# Substitutions in a minibinder against an archaeal phosphoglycerate mutase

The target was an archaeal 2,3-bisphosphoglycerate-dependent phosphoglycerate mutase.

Target sequence: MKKSFSIYLFRHGQSVYNAGGMRKNARFTGWRNIKLTKLGLQQAKKIAKKLKNKKIDIAFQTRLSRSKDTLKEVLKYHPECRKIITDDRMIERSYGKLQGLKHKTAIQKYGLKQFNLWHRSYNVRPPKGESLKDVEKRVNSFIKDLLRMIKQKRVNVAISAHGNSMRPFRKYFEHLTRKQMISLENPYDDYFEYKIN

Starting binder sequence: DRLVRFLAASTRAELERLAELLSRSDGATVRRDDGIVEITIRTPDGDEIRARWSSDRPQLVVARRDADGGSPVFIVTPLSD

This is the structural model for those sequences.
Amino acid sequence: MKKSFSIYLFRHGQSVYNAGGMRKNARFTGWRNIKLTKLGLQQAKKIAKKLKNKKIDIAFQTRLSRSKDTLKEVLKYHPECRKIITDDRMIERSYGKLQGLKHKTAIQKYGLKQFNLWHRSYNVRPPKGESLKDVEKRVNSFIKDLLRMIKQKRVNVAISAHGNSMRPFRKYFEHLTRKQMISLENPYDDYFEYKIN
Amino acid sequence: DRLVRFLAASTRAELERLAELLSRSDGATVRRDDGIVEITIRTPDGDEIRARWSSDRPQLVVARRDADGGSPVFIVTPLSD
């Protein structure tokens, strides 16, 4: 009888640059190493409680502290997890030269139309940054290796990732259209489970 | 649970026939968009079961969403012709 193995995918908790929600004081984060807020830590603890009765054999994180700190909370309930792998194919979308800039400032400098193209388009790159298409390419490469590893090692995995890198990951497994992928809003306090048969 | 296992064990041809049948049904919806087919079936308990497949990916995904909420588990299985 064939045993199935699960992928547990979750976003890091709220970071300092995410605070303020829809307000124009939010900043492009990308590859900047920005800490979790107090609320972000509580969100990570909520994810951890939801996952405490699951099995996690191998965990993935990115080099960014918000990813690592969220995973750290989750793994408090998982002494069985024997390997943590940093794989930056799941790192956040780079916003290049826009990183650190307030959304308000970007709108003032470049206009609302250009801001929306950078923020919500599939194939438009910020200067020195990544499009969602670029992110999808590296995420699909990760998925290929991940599925091979799961099949070969017969393991359950956790992945602590980012809002934009989760979009193409979810598109692949959930059969989302490109439009659905672009519109995804990934929660800070929950997870997705993919049971691989 | 039985319905989820049935859908997960179906071939592509069986799923297409089911989608045609269900498109005429009050208890289900069928959506087709961008090469993706989605069947949504509401159970008597108020739960919702969704199956999605596409021509360009080799797997089927099936998910059940309980009436009381909660995150679905996405069952990902190879899809045979």

No binding measurements entered this work; every structure and outcome was predicted by computation.

## 1. D34E and T77S

With D34E and T77S, the binder was predicted to bind better than the starting design. Its loop residue Asp34 had rested against target Thr177; the longer Glu34 kept that contact and also reached the backbone of target Arg178 with a hydrogen bond. On the binder's fifth strand, Ser77 hydrogen-bonded to target Asn197, which Thr77 had only grazed. Either substitution could have supplied the gain, and the design with both became the current lead.

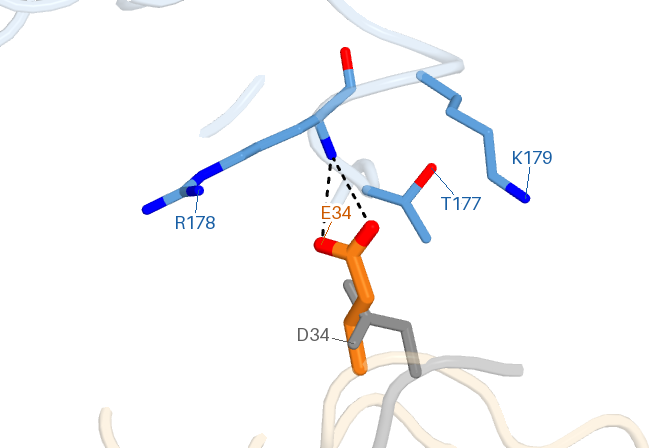
D34E beside target Thr177, Arg178 and Lys179, with the old side chain in gray, the new one in orange and target residues in blue. These views use one predicted model apiece and draw its polar contacts as dashes; the description keeps to bonds found in a majority of the models.

## 2. R52K and S77N

Predicted affinity was far lower after R52K and S77N, and the lead stood. On the third strand, Lys52 preserved the arginine's contacts with target Glu174 and His175 and added a hydrogen bond to the latter's backbone. Binder Asn77 still bonded to target Asn197. Elsewhere, binder Arg57 lost its bond to target Tyr172 and binder Ile75 left target Lys195, but these changes hardly explained so large a drop.

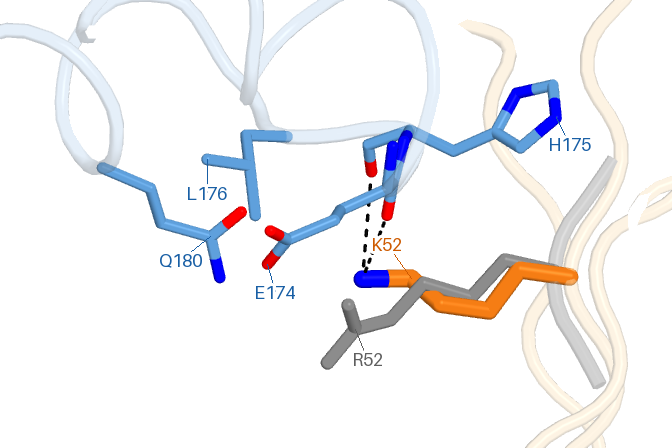
R52K with target Glu174, His175, Leu176 and Gln180.

## 3. S77N and P78L

Pairing S77N with P78L gave a design far inferior to the lead by the score, and it was discarded. Binder Pro78 had lain against target Asn197, whereas Leu78 found no stable partner and gave up proline's backbone rigidity. Binder Asn77 again bonded to Asn197. Its presence in both large losses cast suspicion on it, although it was never tested alone.

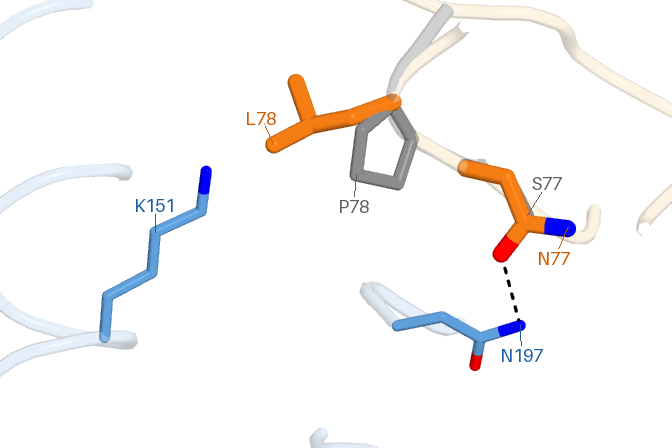
S77N and P78L near target Lys151 and Asn197.

## 4. R57Y and P72N

R57Y and P72N left predicted affinity about the same, and neither was kept. In a binder loop, Tyr57 lay against target Tyr172 and His175 as arginine had, but lacked its hydrogen bonds to the backbone of Lys171 and Tyr172. Binder Asn72 made closer contact than proline, meeting target Phe192 and pairing its backbone with Glu193. Gains and losses may have cancelled.

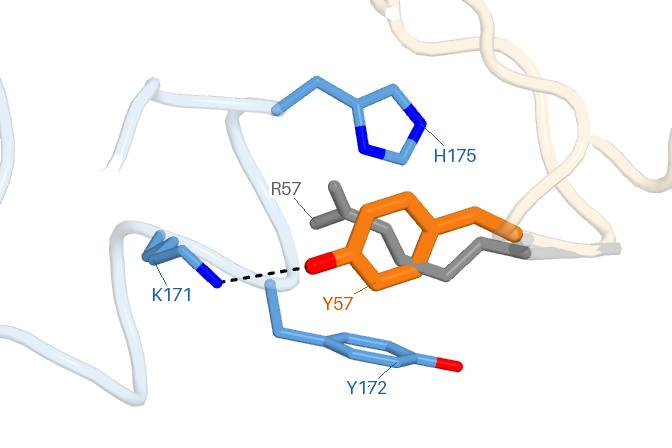
R57Y beside target Lys171, Tyr172 and His175.

## 5. I75V and S77V

The fifth-strand substitutions I75V and S77V scored about level with the lead, which remained in place. The shorter Val75 largely withdrew from target Lys195, while Val77 exchanged serine's hydrogen bond to target Asn197 for simple packing. That bond seemed dispensable, although new ones elsewhere, including binder Ser71 to target Asp190, may have compensated.

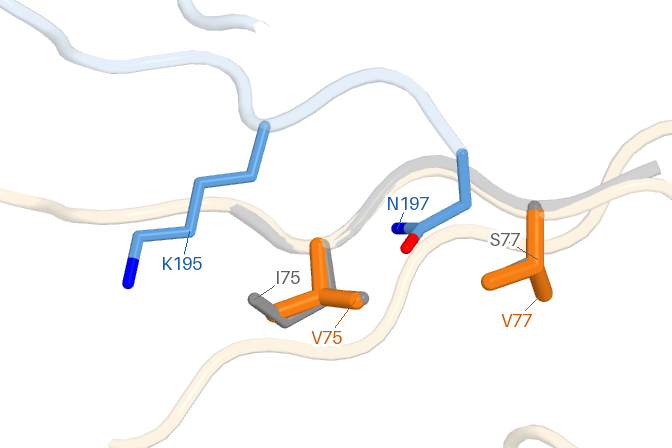
I75V and S77V with target Lys195 and Asn197.

## 6. R2Y and Q59F

The design carrying R2Y and Q59F was superior by the score and became the current lead. On the fourth strand, Gln59 had touched target Tyr172 and hydrogen-bonded to its backbone. Phe59 gave up that bond but lay against target Tyr172, Phe173 and His175, keeping the backbone bond to His175. A phenyl ring plausibly suited this aromatic patch better than a polar amide. Binder position 2, in the first helix, made no lasting target contact before or after, so Phe59 was the likelier cause, though the step did not separate them.

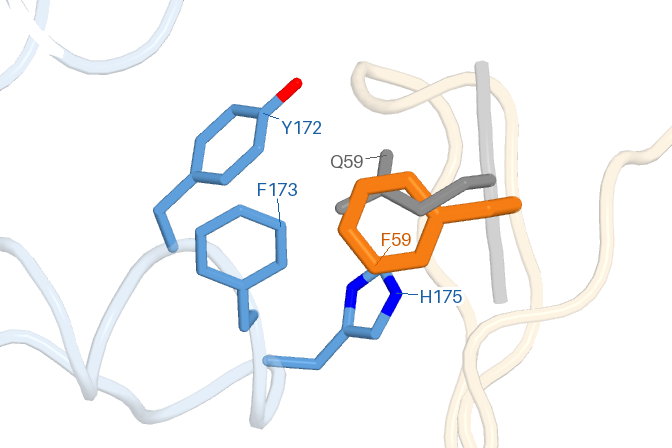
Q59F among target Tyr172, Phe173 and His175.

## 7. S71L and I75Y

S71L with I75Y was predicted to bind about as well as the new lead and was not adopted. Binder Leu71, in a loop, settled against target Asp190 and Phe192, and binder Tyr75 against target Lys195. Their predecessors had only skimmed the target, so added contact here brought no evident benefit.

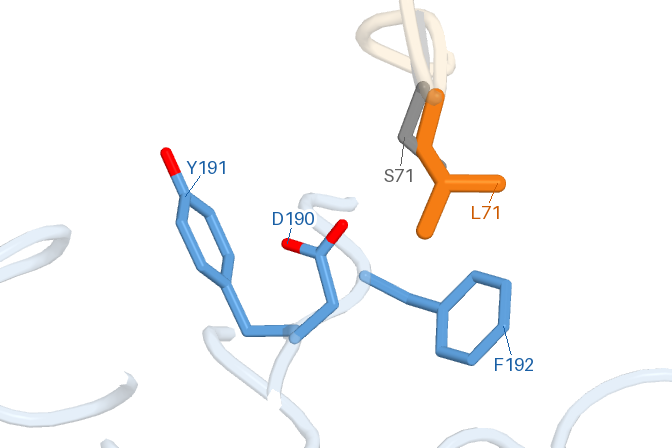
S71L near target Asp190, Tyr191 and Phe192.

## 8. R57L and F74W

The score was essentially unchanged by R57L and F74W, so the lead stayed. Binder Leu57 retained contact with target Tyr172 and His175, but its hydrocarbon side chain could not replace arginine's hydrogen bonds. On the fifth strand, Trp74 behaved like phenylalanine, lying against target Glu174 and Tyr194 while its backbone paired with Glu193 and Lys195.

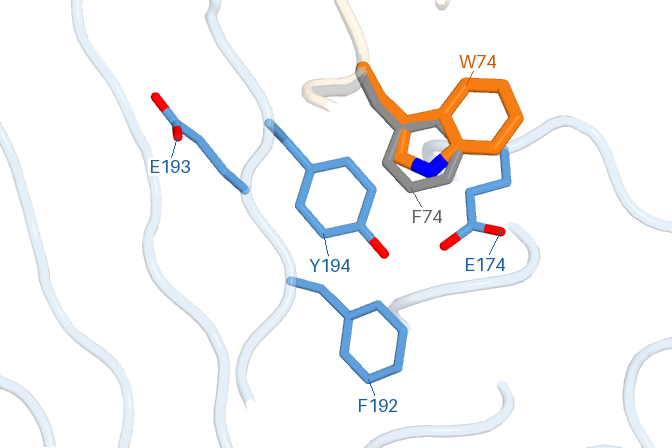
F74W with target Glu174, Phe192, Glu193 and Tyr194.

## 9. D56A and F74W

Combining D56A with F74W made no appreciable difference to predicted affinity, and neither was carried forward. Binder loop position 56 had no persistent target contact as aspartate or alanine. Binder Trp74 again reproduced the contacts of Phe74, suggesting that the site accepted a larger ring without rewarding it.

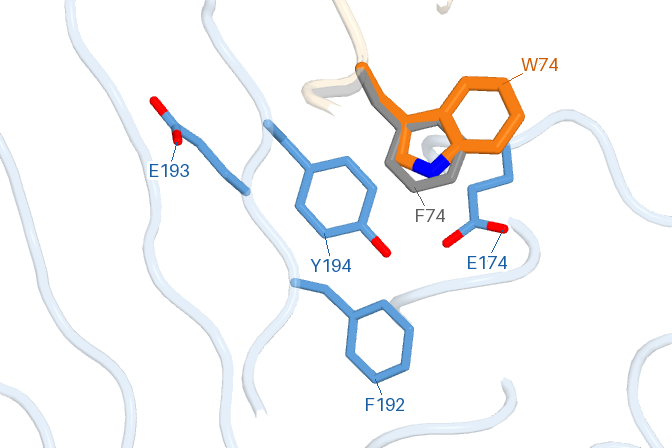
F74W beside target Glu174 and the stretch from Phe192 to Tyr194.

## 10. R57L and V61S

R57L and V61S roughly matched the lead by the score and did not replace it. Binder Leu57 again kept arginine's packing without its hydrogen bonds. On the fourth strand, Val61 had rested on target Glu174 and His175; the smaller, polar Ser61 instead bonded to the backbone of target Phe173. This bond and new contacts from binder Ser71 and Pro72 may have offset the losses.

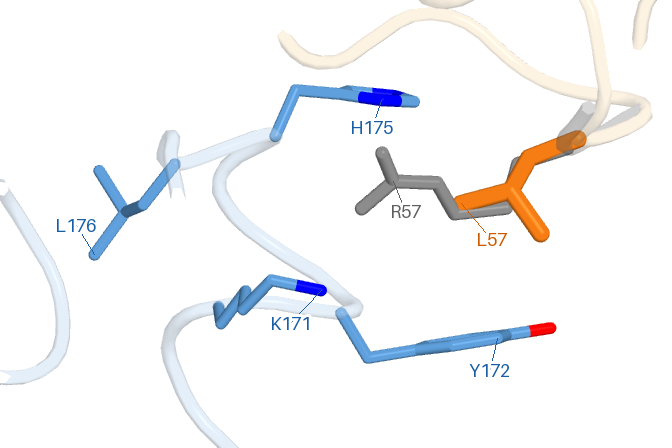
R57L near target Lys171, Tyr172, His175 and Leu176.

## 11. R57M and S71R

After R57M and S71R, predicted affinity was about as before, and the lead was retained. Binder Met57 touched target Tyr172 and His175 without bonding to the target backbone. Binder Arg71, reaching farther than serine, formed a salt bridge with target Asp190 and met Phe192. The charge pair gave no net advantage, perhaps because water competes strongly for such groups.

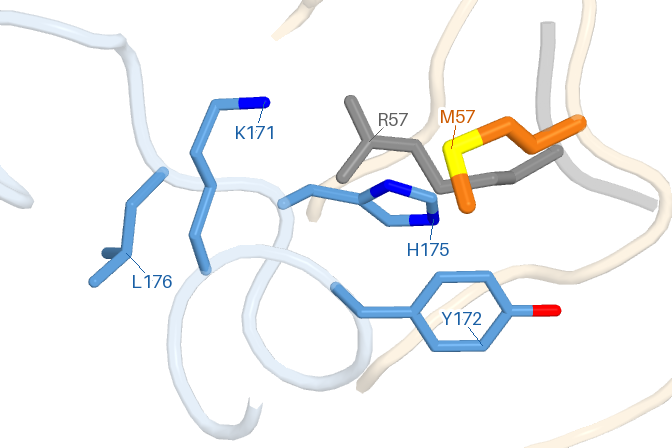
R57M with target Lys171, Tyr172, His175 and Leu176.

## 12. R52D and S77D

A design with R52D and S77D was predicted to bind much like the lead and was set aside. Binder Asp52 stayed against target His175 but lost arginine's bond to the Glu174 backbone. Binder Asp77 hydrogen-bonded to target Asn197, which Ser77 only brushed in this lead. Tolerance of the charge reversal suggested that Arg52 was not essential, pointing further toward Asn77 as the problem in step 2.

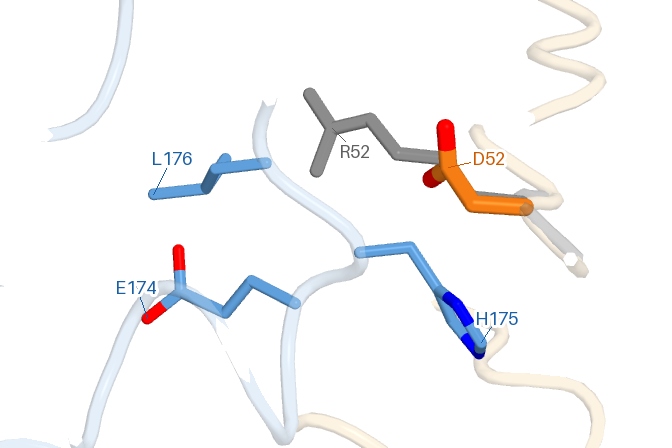
R52D beside target Glu174, His175 and Leu176.

## 13. E34L and R57V

E34L and R57V were together neutral by the score, leaving the lead unchanged. Binder Leu34 contacted target Thr177 as glutamate had, so that contact needed no charge. The short Val57 scarcely reached target Tyr172 and His175, and the contacts did not explain why giving up arginine's interactions cost so little.

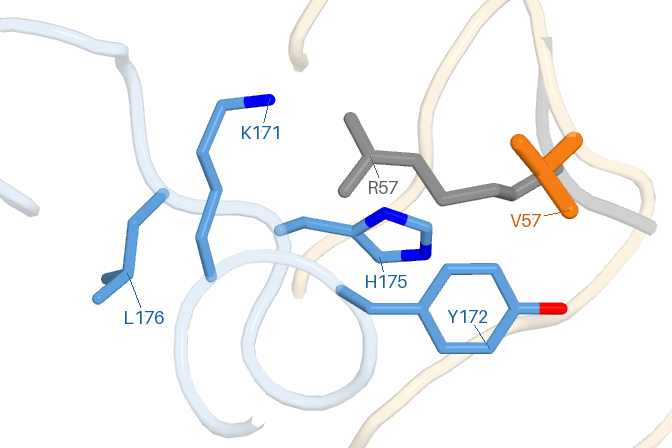
R57V near target Lys171, Tyr172, His175 and Leu176.

## 14. F59Q and V73T

With F59Q and V73T, the binder was predicted to bind worse, and both were dropped. Binder Gln59 regained its bond to the backbone of target Tyr172 but lost the ring's packing across the aromatic patch; binder Ser54 and Arg57 also lost contact with target His175. In the binder's loop, Thr73 kept valine's contacts with target Glu193 and Lys195 and added a hydrogen bond to Glu193. Since binder Tyr2 was still present, the result supported the value of Phe59, although a cost from Thr73 could not be excluded.

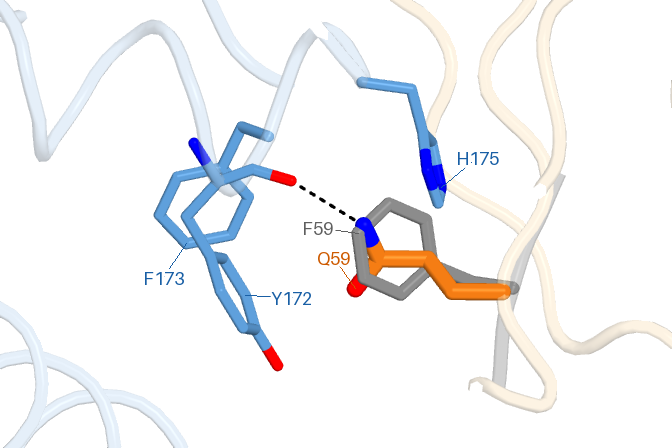
F59Q among target Tyr172, Phe173 and His175.

## 15. E34D and S71L

Predicted affinity hardly moved with E34D and S71L, and the lead held. The shorter binder Asp34 only grazed target Thr177 and Arg178, while binder Leu71 again lay against target Asp190 and Phe192. Either Glu34 mattered little in this lead, or the leucine made up for its loss.

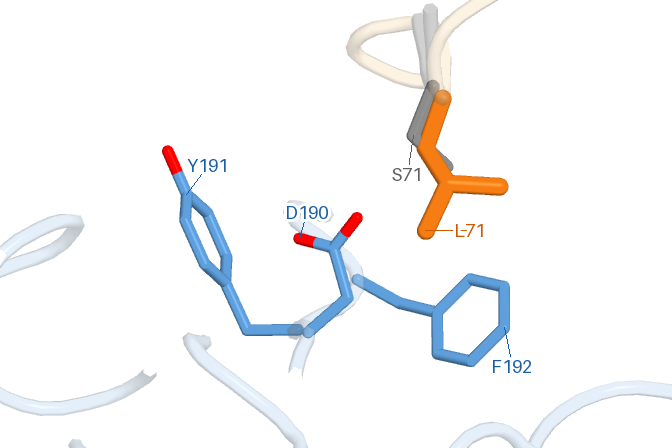
S71L with target Asp190, Tyr191 and Phe192.

## 16. R57W and L60N

R57W with L60N was far inferior by the score and was rejected. Binder Trp57 kept only the contact with target His175, and binder Ser54 lost its bond to that residue, as it had in several neutral steps. Position 60, on the fourth strand, made only glancing target contact in either form. Because position 57 had tolerated varied replacements, the polar Asn60 may have disturbed the binder's own fold, though tryptophan's bulk remained another possible cause.

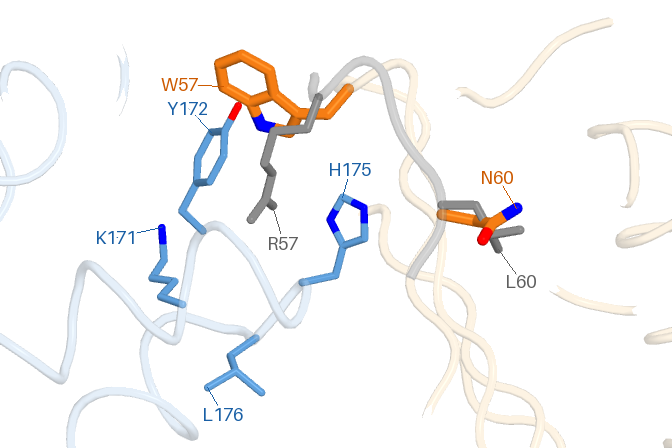
R57W and L60N near target Lys171, Tyr172, His175 and Leu176.

## 17. L21A and V61S

L21A and V61S gave about the same predicted affinity as the lead and were not retained. Binder position 21, in the second helix, had no sustained target contact with either residue. Binder Ser61 again traded valine's packing for a bond to the backbone of target Phe173, apparently an even exchange.

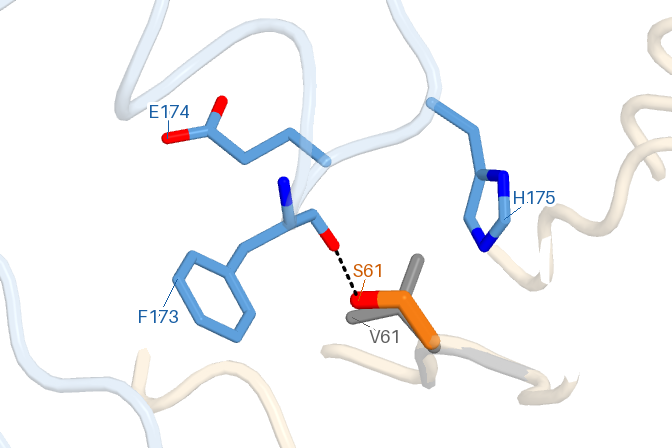
V61S beside target Phe173, Glu174 and His175.

## The final design and what the predictions favored

The best design was the lead from step 6, which carried R2Y, D34E, Q59F and T77S and was predicted to bind far better than the start.

Final binder sequence: DYLVRFLAASTRAELERLAELLSRSDGATVRRDEGIVEITIRTPDGDEIRARWSSDRPFLVVARRDADGGSPVFIVSPLSD

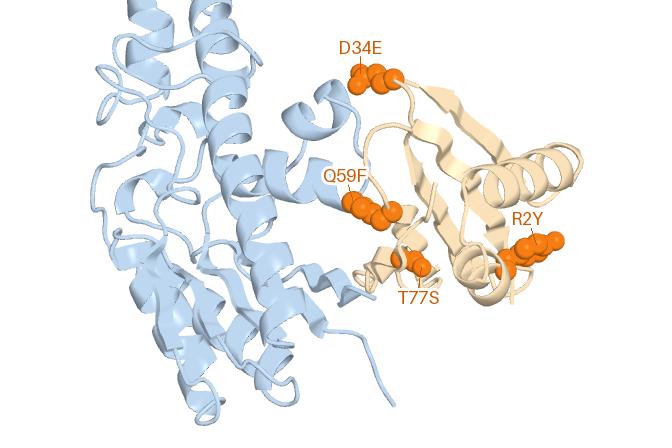
The whole final complex, with the target in pale blue, the binder in pale orange and side chains that differ from the start as orange spheres.

The modelled interface had two main parts. The target segment from Lys171 to Thr177 was covered by binder Glu34, Ile36, Arg52, Ser54, Arg57, Phe59 and Val61. Here the clearest preference was for an aromatic ring over glutamine at position 59. Along target Glu193 to Asn197, binder Phe74 and Val76 paired backbone to backbone, flanked by Val73 and Pro78. Position 74 accepted phenylalanine or tryptophan; Ile36, Ser54 and Val76 were never varied.

Overall, the predictions favored a binder with Phe59, a large aromatic residue at 74 and intact strand pairing. They allowed glutamate, aspartate or leucine at 34, arginine or aspartate at 52, valine or serine at 61, and varied side chains at 57, while extra contacts at 71 and 75 earned no evident gain. They argued against Asn77 combined with Lys52 or Leu78, and against Trp57 combined with Asn60.